Changes to a nanobody modelled against MraZ

The target is the bacterial transcriptional regulator MraZ.

Target sequence: MFIGEYQHNLDAKKRLAIPAKFRKELGKDAILTRGLDNCLFVFPSEQWKDLATKLGQNPGRSYTRLLLSGASEVDFDSLGRILVPDNLKDYAGLKKETVIIGVLNRLEIWDAKKWNNYKLNLEKDSDKVAEKLEELGII

Starting nanobody, numbered sequentially rather than by an antibody scheme: QVQLQESGGGLVQAGGSLRLSCAASGNVFDIFFIGWYRQAPGKEREFVAGILLDFIDYADSVKGRFTISRDNAKNTVYLQMNSLKPEDTAVYYCAALTALTSEWYWGQGTQVTVSS

All structures and binding effects described here are computed, not measured.

1. Here F29W in CDR1 and G50V in CDR2 together lower predicted binding. Phe29 touches the target's Leu136 and hydrogen-bonds through its backbone to Arg106, whereas Trp29 meets Met1 and Leu104. Val50 rests against target Tyr63, but the pose shifts and binder Asp30 loses its hydrogen bond to Asn105. The starting design remains the incumbent.

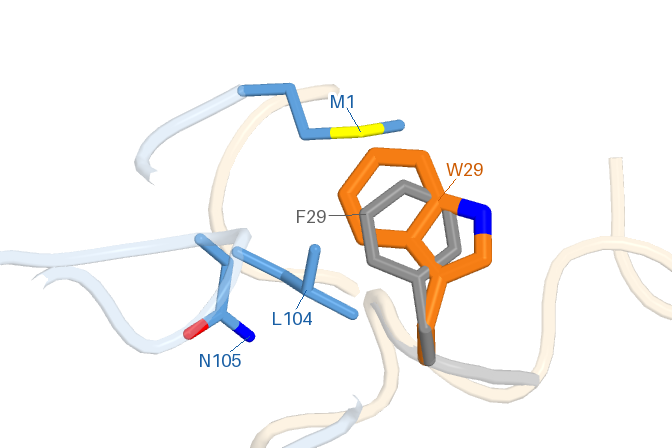
F29W near target Met1, Leu104 and Asn105, with the old binder laid onto the new pose, the old side chain gray, the new one orange and target residues blue. The close-ups each come from a single predicted structure, whose polar contacts are dashed; the text goes by what most predictions agree on, which may be fewer bonds.

2. F32H in CDR1 merits a look, because it severely impairs predicted binding. Phe32 lies against the target's Trp48, Leu51 and Leu67, and the mutant cannot be placed reliably. A polar ring probably suits this hydrophobic patch poorly.

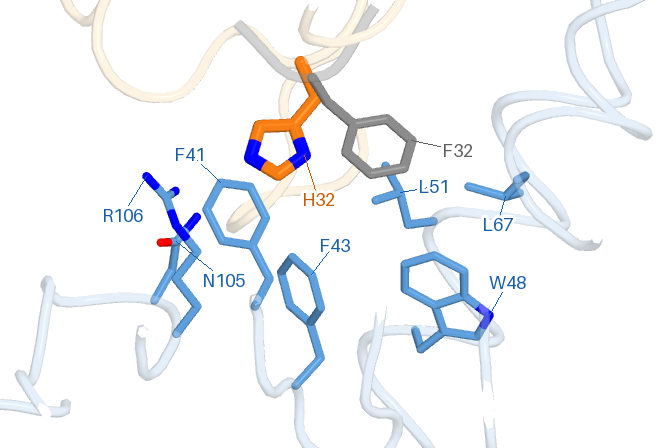
F32H with target Trp48, Leu51 and Leu67.

3. Introduced into the incumbent, L53I in CDR2 produces no net change in predicted binding. Ile53 keeps leucine's contact with target Phe41 and adds Gly35 and Leu36, while binder Phe32 loses Leu67. Either aliphatic shape appears acceptable, and Leu53 stays.

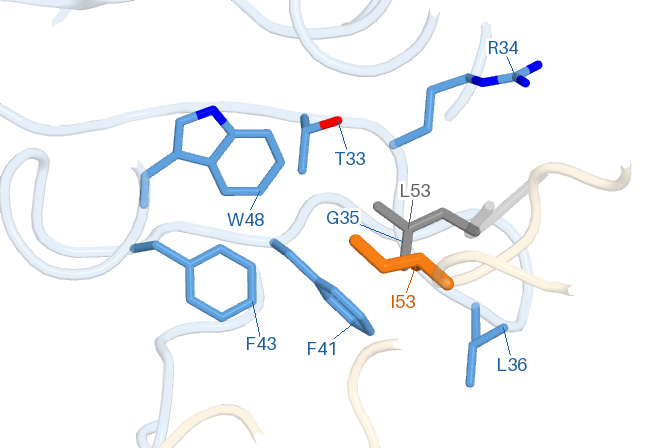
L53I with target Gly35, Leu36 and Phe41.

4. With D30P in CDR1 and L53R in CDR2, the binder is predicted to bind far worse. No dependable pose emerges. Proline cannot reproduce Asp30's hydrogen bond to target Asn105, and arginine brings charge to a position facing Phe41. Either could be responsible.

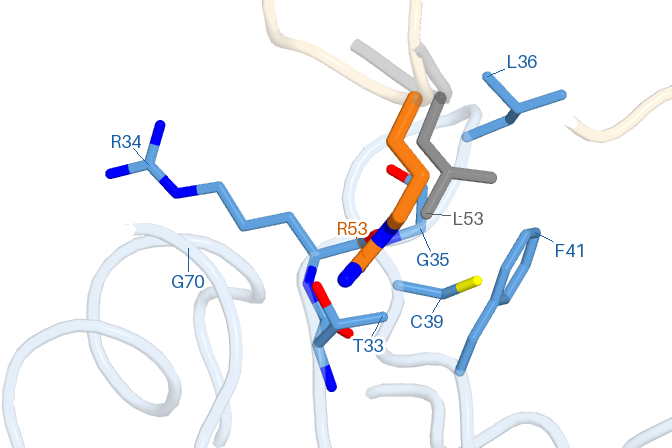
L53R, laid onto the earlier design's pose, near target Arg34, Leu36 and Phe41.

5. Here the CDR3 changes A99N and W104R sharply lower predicted binding. Ala99 touches target Leu51, while Trp104 covers Lys54, Leu55 and Asn58 and hydrogen-bonds to the Lys54 backbone. The mutant's placement is uncertain. Lost nonpolar surface or a positive charge near Lys54 may explain the result.

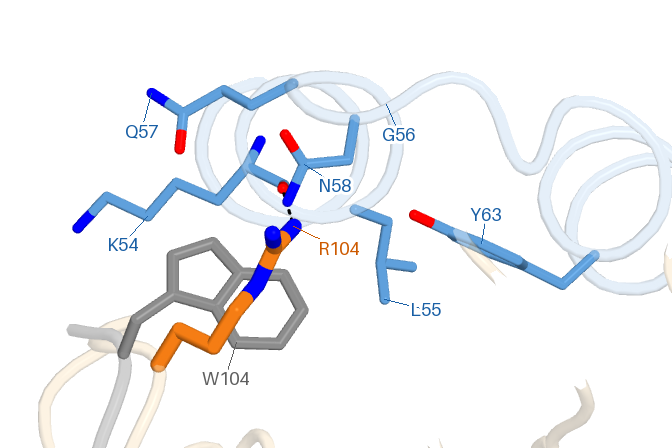
W104R with target Lys54, Leu55 and Asn58.

6. F55D in CDR2 is of interest because it improves predicted binding. Phe55 lies against the target's Arg34, Leu66 and Gly70. Asp55 retains Leu66 and forms a salt bridge with Arg34, which likely favors an acid here. The pose also shifts, bringing binder Phe32 against Phe41 and binder Leu53 against Arg34. This mutant becomes the incumbent.

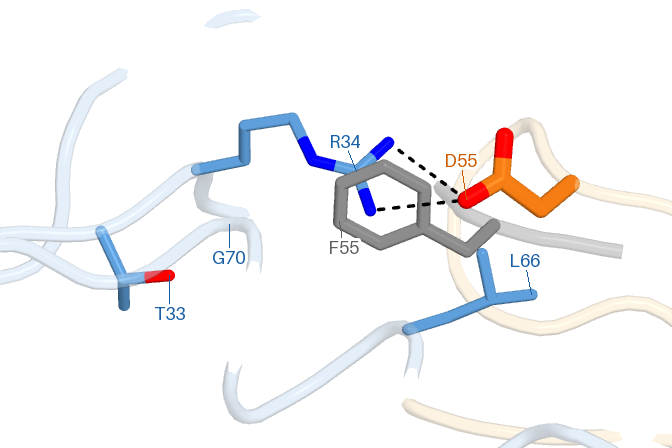
F55D with target Arg34, Leu66 and Gly70.

7. Added to the incumbent, D57N in CDR2 and L100I in CDR3 produce a loss in predicted binding. Asn57 still touches target Tyr63 but lacks Asp57's hydrogen bonds to Ser62 and Tyr63. Ile100 keeps the Leu104 contact and backbone bond to Asn105, but fits less closely against Asn105. The salt bridge from binder Asp60 to Arg61 also disappears. Both changes are discarded.

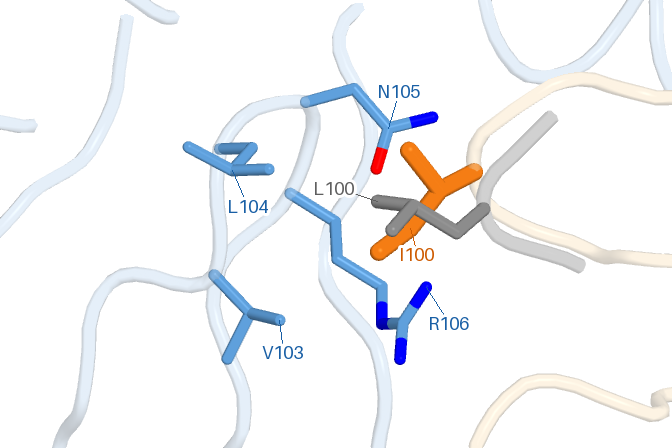
L100I with target Leu104 and Asn105.

8. With S102A in CDR3, the binder is expected to bind less well. Ser102 touches the target's Leu51 and Lys54, whereas Ala102 meets Asp50 and makes a backbone hydrogen bond to Lys54. The pose moves, separating binder Phe32 from Phe41 and binder Leu53 from Arg34 and Gly35. That rearrangement may matter more than the missing hydroxyl.

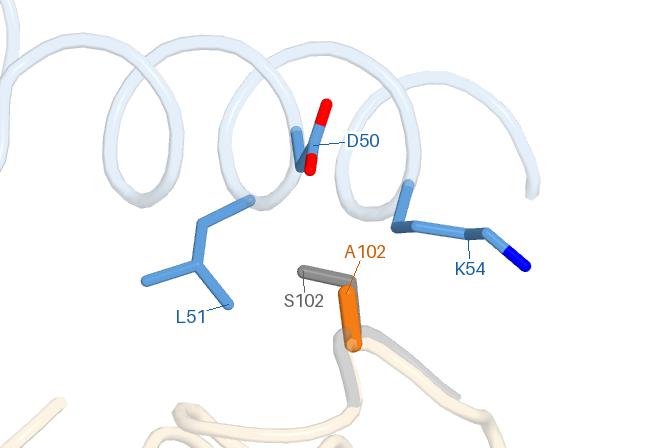
S102A near target Asp50, Leu51 and Lys54, with the old binder laid onto the new pose.

9. Here L52E in CDR2 greatly lowers predicted binding. Leu52 sits against the target's Leu55 and Tyr63, and the mutant yields no trustworthy complex. Burying a carboxylate against these largely nonpolar side chains is probably costly.

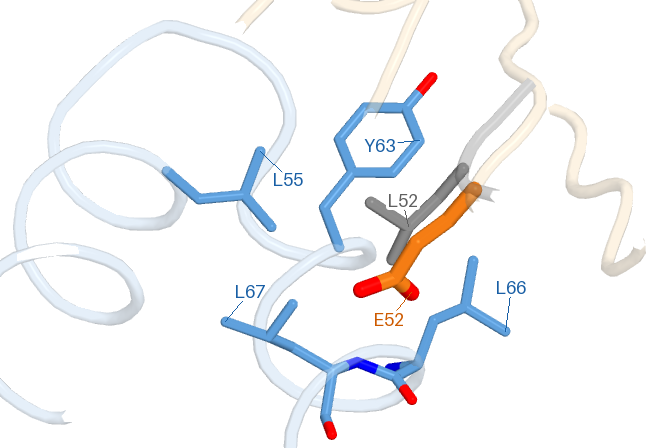
L52E with target Leu55, Tyr63 and Leu67.

10. The pair F29L in CDR1 and A99R in CDR3 deserves attention because it badly impairs predicted binding. Phe29 only grazes target Leu36, while Ala99 hydrogen-bonds through its backbone to Asn105. The mutant's pose is unresolved. A long cation near target Arg106 is a plausible cause, though it is not tested alone.

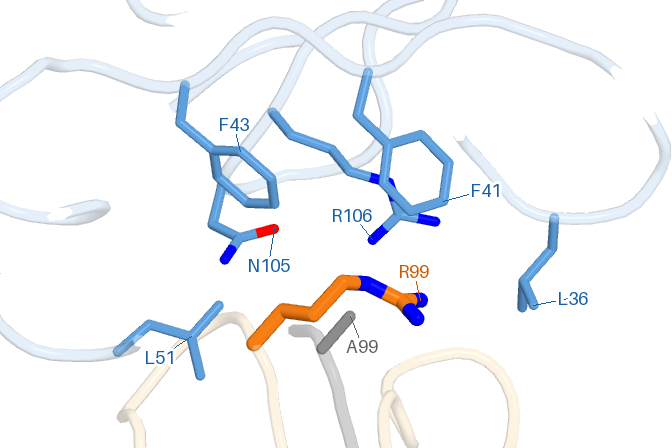
A99R with target Phe41, Phe43, Asn105 and Arg106.

11. Introduced into the incumbent, the CDR3 changes A99V and L100Q produce a gain in predicted binding. Both positions keep their backbone hydrogen bonds to target Asn105. Val99 also reaches Phe41, Phe43 and Arg106, while Gln100 preserves leucine's contacts with Leu104 and Asn105 and adds a side-chain hydrogen bond to Asn105. Closer nonpolar fit and the new bond may both help, and the pair is carried forward.

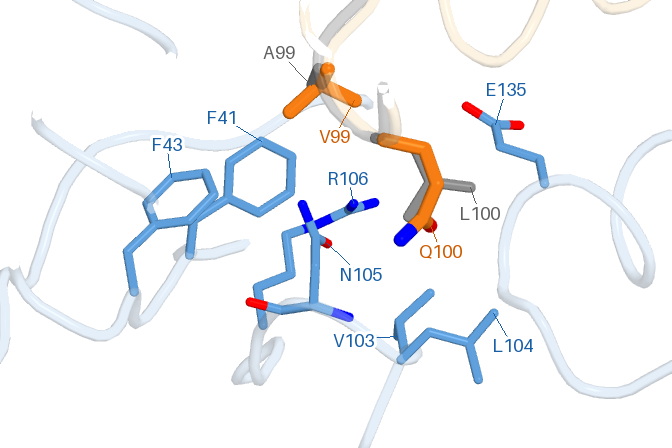
A99V and L100Q with target Phe41, Phe43, Leu104, Asn105 and Arg106.

12. With F32L in CDR1, the binder is predicted to bind about as well as before. Phe32 spans the target's Phe41, Leu51 and Leu67, of which Leu32 keeps only Leu51. Set beside the histidine result, this suggests that hydrophobicity matters more than a ring. Phe32 is retained.

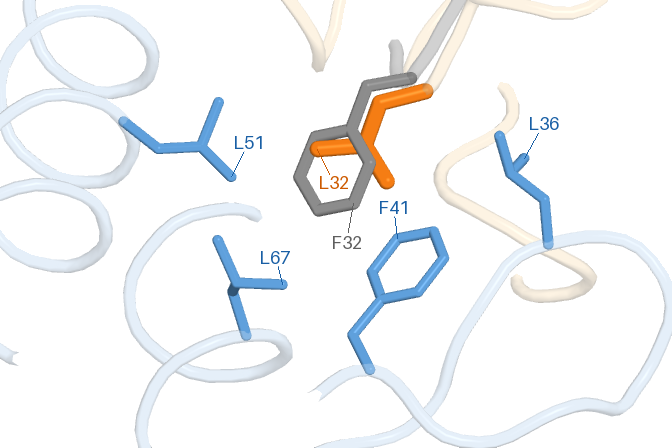
F32L with target Phe41, Leu51 and Leu67.

13. Here L52F in CDR2 and S102E in CDR3 lower predicted binding. Phe52 keeps target Tyr63 and trades Leu55 for Leu66 and Leu67. Glu102 gives up serine's Lys54 contact and hydrogen-bonds to Gln47, but lies close to the target's negatively charged Asp50. Binder Gln100 also loses its side-chain bond to Asn105. Repulsion may contribute, although the two changes cannot be separated.

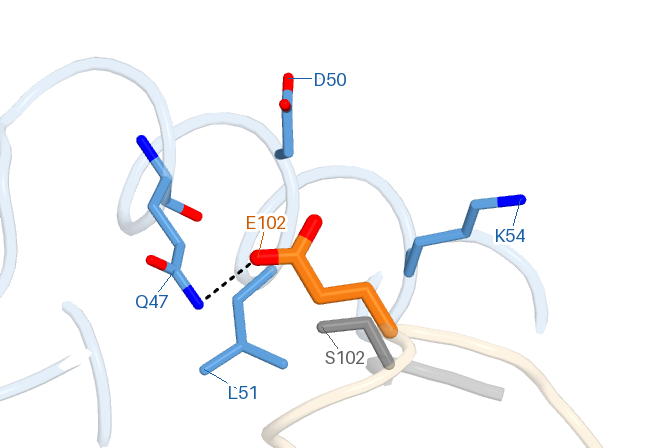
S102E with target Gln47, Asp50, Leu51 and Lys54.

14. The CDR1 pair F29S and F33L is worth a look, because it improves predicted binding. Ser29, like Phe29, scarcely reaches target Leu36. Leu33 keeps the phenylalanine's contact with Tyr63 but loses Leu55. Binder Phe47 and Asp57 newly engage target Arg61, while backbone hydrogen bonds to Tyr63 disappear. These exchanges do not clearly explain the gain. The mutant becomes the incumbent.

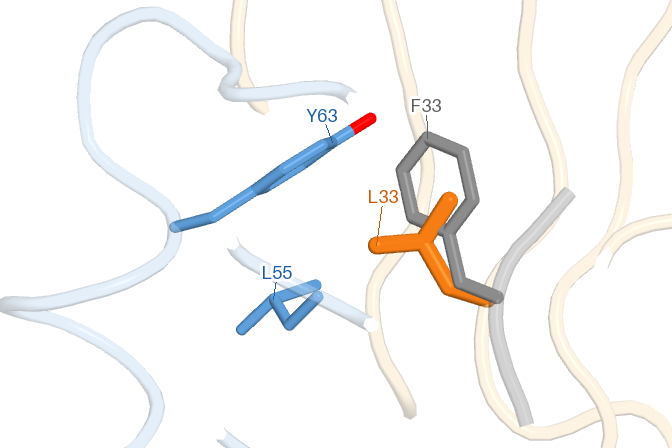
F33L with target Leu55 and Tyr63.

15. Applied to this incumbent, F32L in CDR1 and E103Q in CDR3 produce no net change in predicted binding. Leu32 again keeps only target Leu51, and Gln103 forfeits Glu103's salt bridge to Lys54. New contacts from binder Leu52 to Leu67 and binder Trp104 to Leu55 may compensate. Neither change is kept.

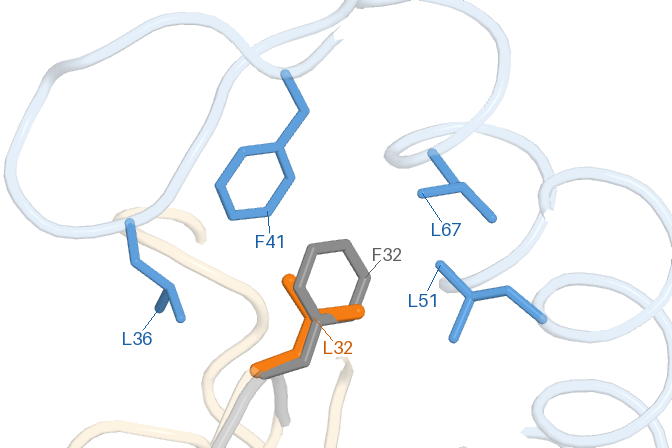
F32L with target Leu36, Phe41, Leu51 and Leu67.

16. With S102A in CDR3 of the current incumbent, the binder is expected to bind much the same. Ser102 now only brushes the target's Asp50, Leu51 and Lys54. Ala102 touches Leu51 and makes a backbone hydrogen bond to Lys54. The pose holds, unlike in mutant 8, so the effect seems to depend on the surrounding sequence. Ser102 stays.

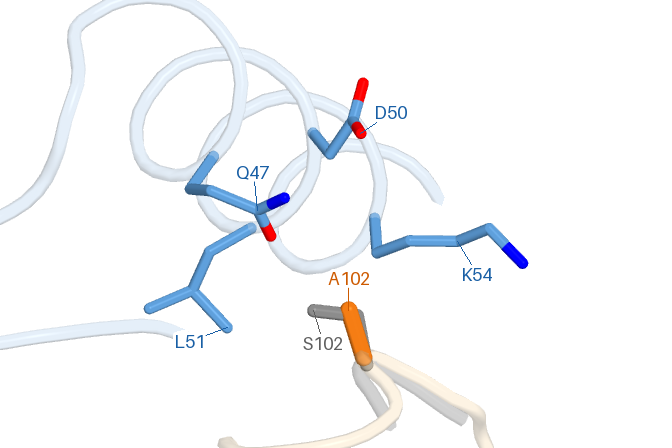
S102A with target Asp50, Leu51 and Lys54.

17. Here V99E in CDR3 sharply lowers predicted binding. Glu99 forms a salt bridge with target Arg106 and still touches Phe43, but loses valine's Phe41 contact and backbone bond to Asn105. The pose shifts, drawing binder Phe32 away from Phe41. The ion pair apparently cannot offset placing a charge at this aromatic patch.

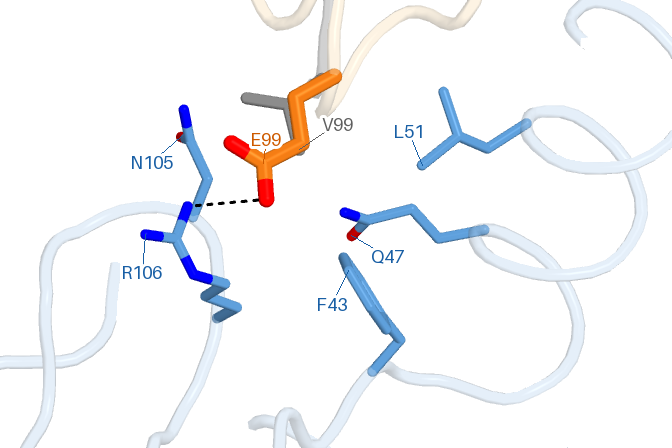
V99E near target Phe43, Asn105 and Arg106, with the old binder laid onto the new pose.

The best design is mutant 14, which carries F29S, F33L, F55D, A99V and L100Q. It has a confidently modelled interface and is predicted to bind far better than the start.

Final sequence: QVQLQESGGGLVQAGGSLRLSCAASGNVSDIFLIGWYRQAPGKEREFVAGILLDDIDYADSVKGRFTISRDNAKNTVYLQMNSLKPEDTAVYYCAALTVQTSEWYWGQGTQVTVSS

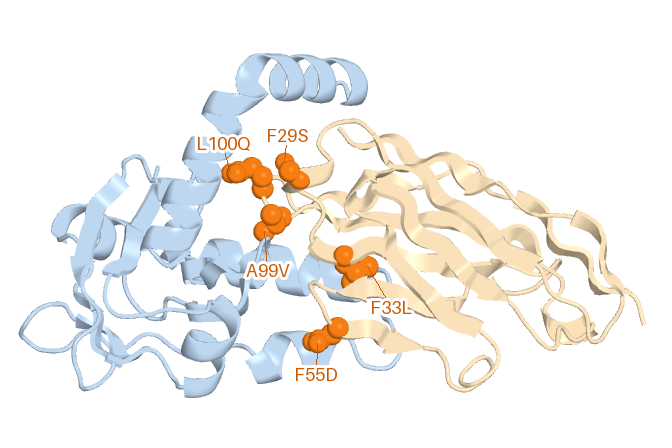
The final complex, with the target pale blue, the binder pale orange and side chains that differ from the start as orange spheres.

Against MraZ, the predictions favor a hydrophobic center on the binder: Phe or Leu at 32 facing target Leu51, Leu at 52 against Leu55 and Tyr63, Leu or Ile at 53 near Gly35 and Leu36, and a compact nonpolar residue such as Val at 99 against Phe41 and Phe43. Binder Leu33, Leu97 and Trp104 extend this surface along the target's Tyr63, Leu55 and Lys54.

Around that center, they favor matched polar groups. Binder Asp55 pairs with target Arg34, Asp57 and Asp60 engage the Arg61–Ser62 loop, and Gln100 bonds to Asn105 and Arg106. Of these, only Asp55 is tested alone. Position 29 needs no large side chain, and the salt bridge from binder Glu103 appears dispensable.

The predictions disfavor His at binder position 32 and Glu at 52 or 99, even where a salt bridge forms. Paired changes also suggest avoiding Arg at 53, 99 or 104, Asn at 57 or 99, and an acid at 102 beside target Asp50.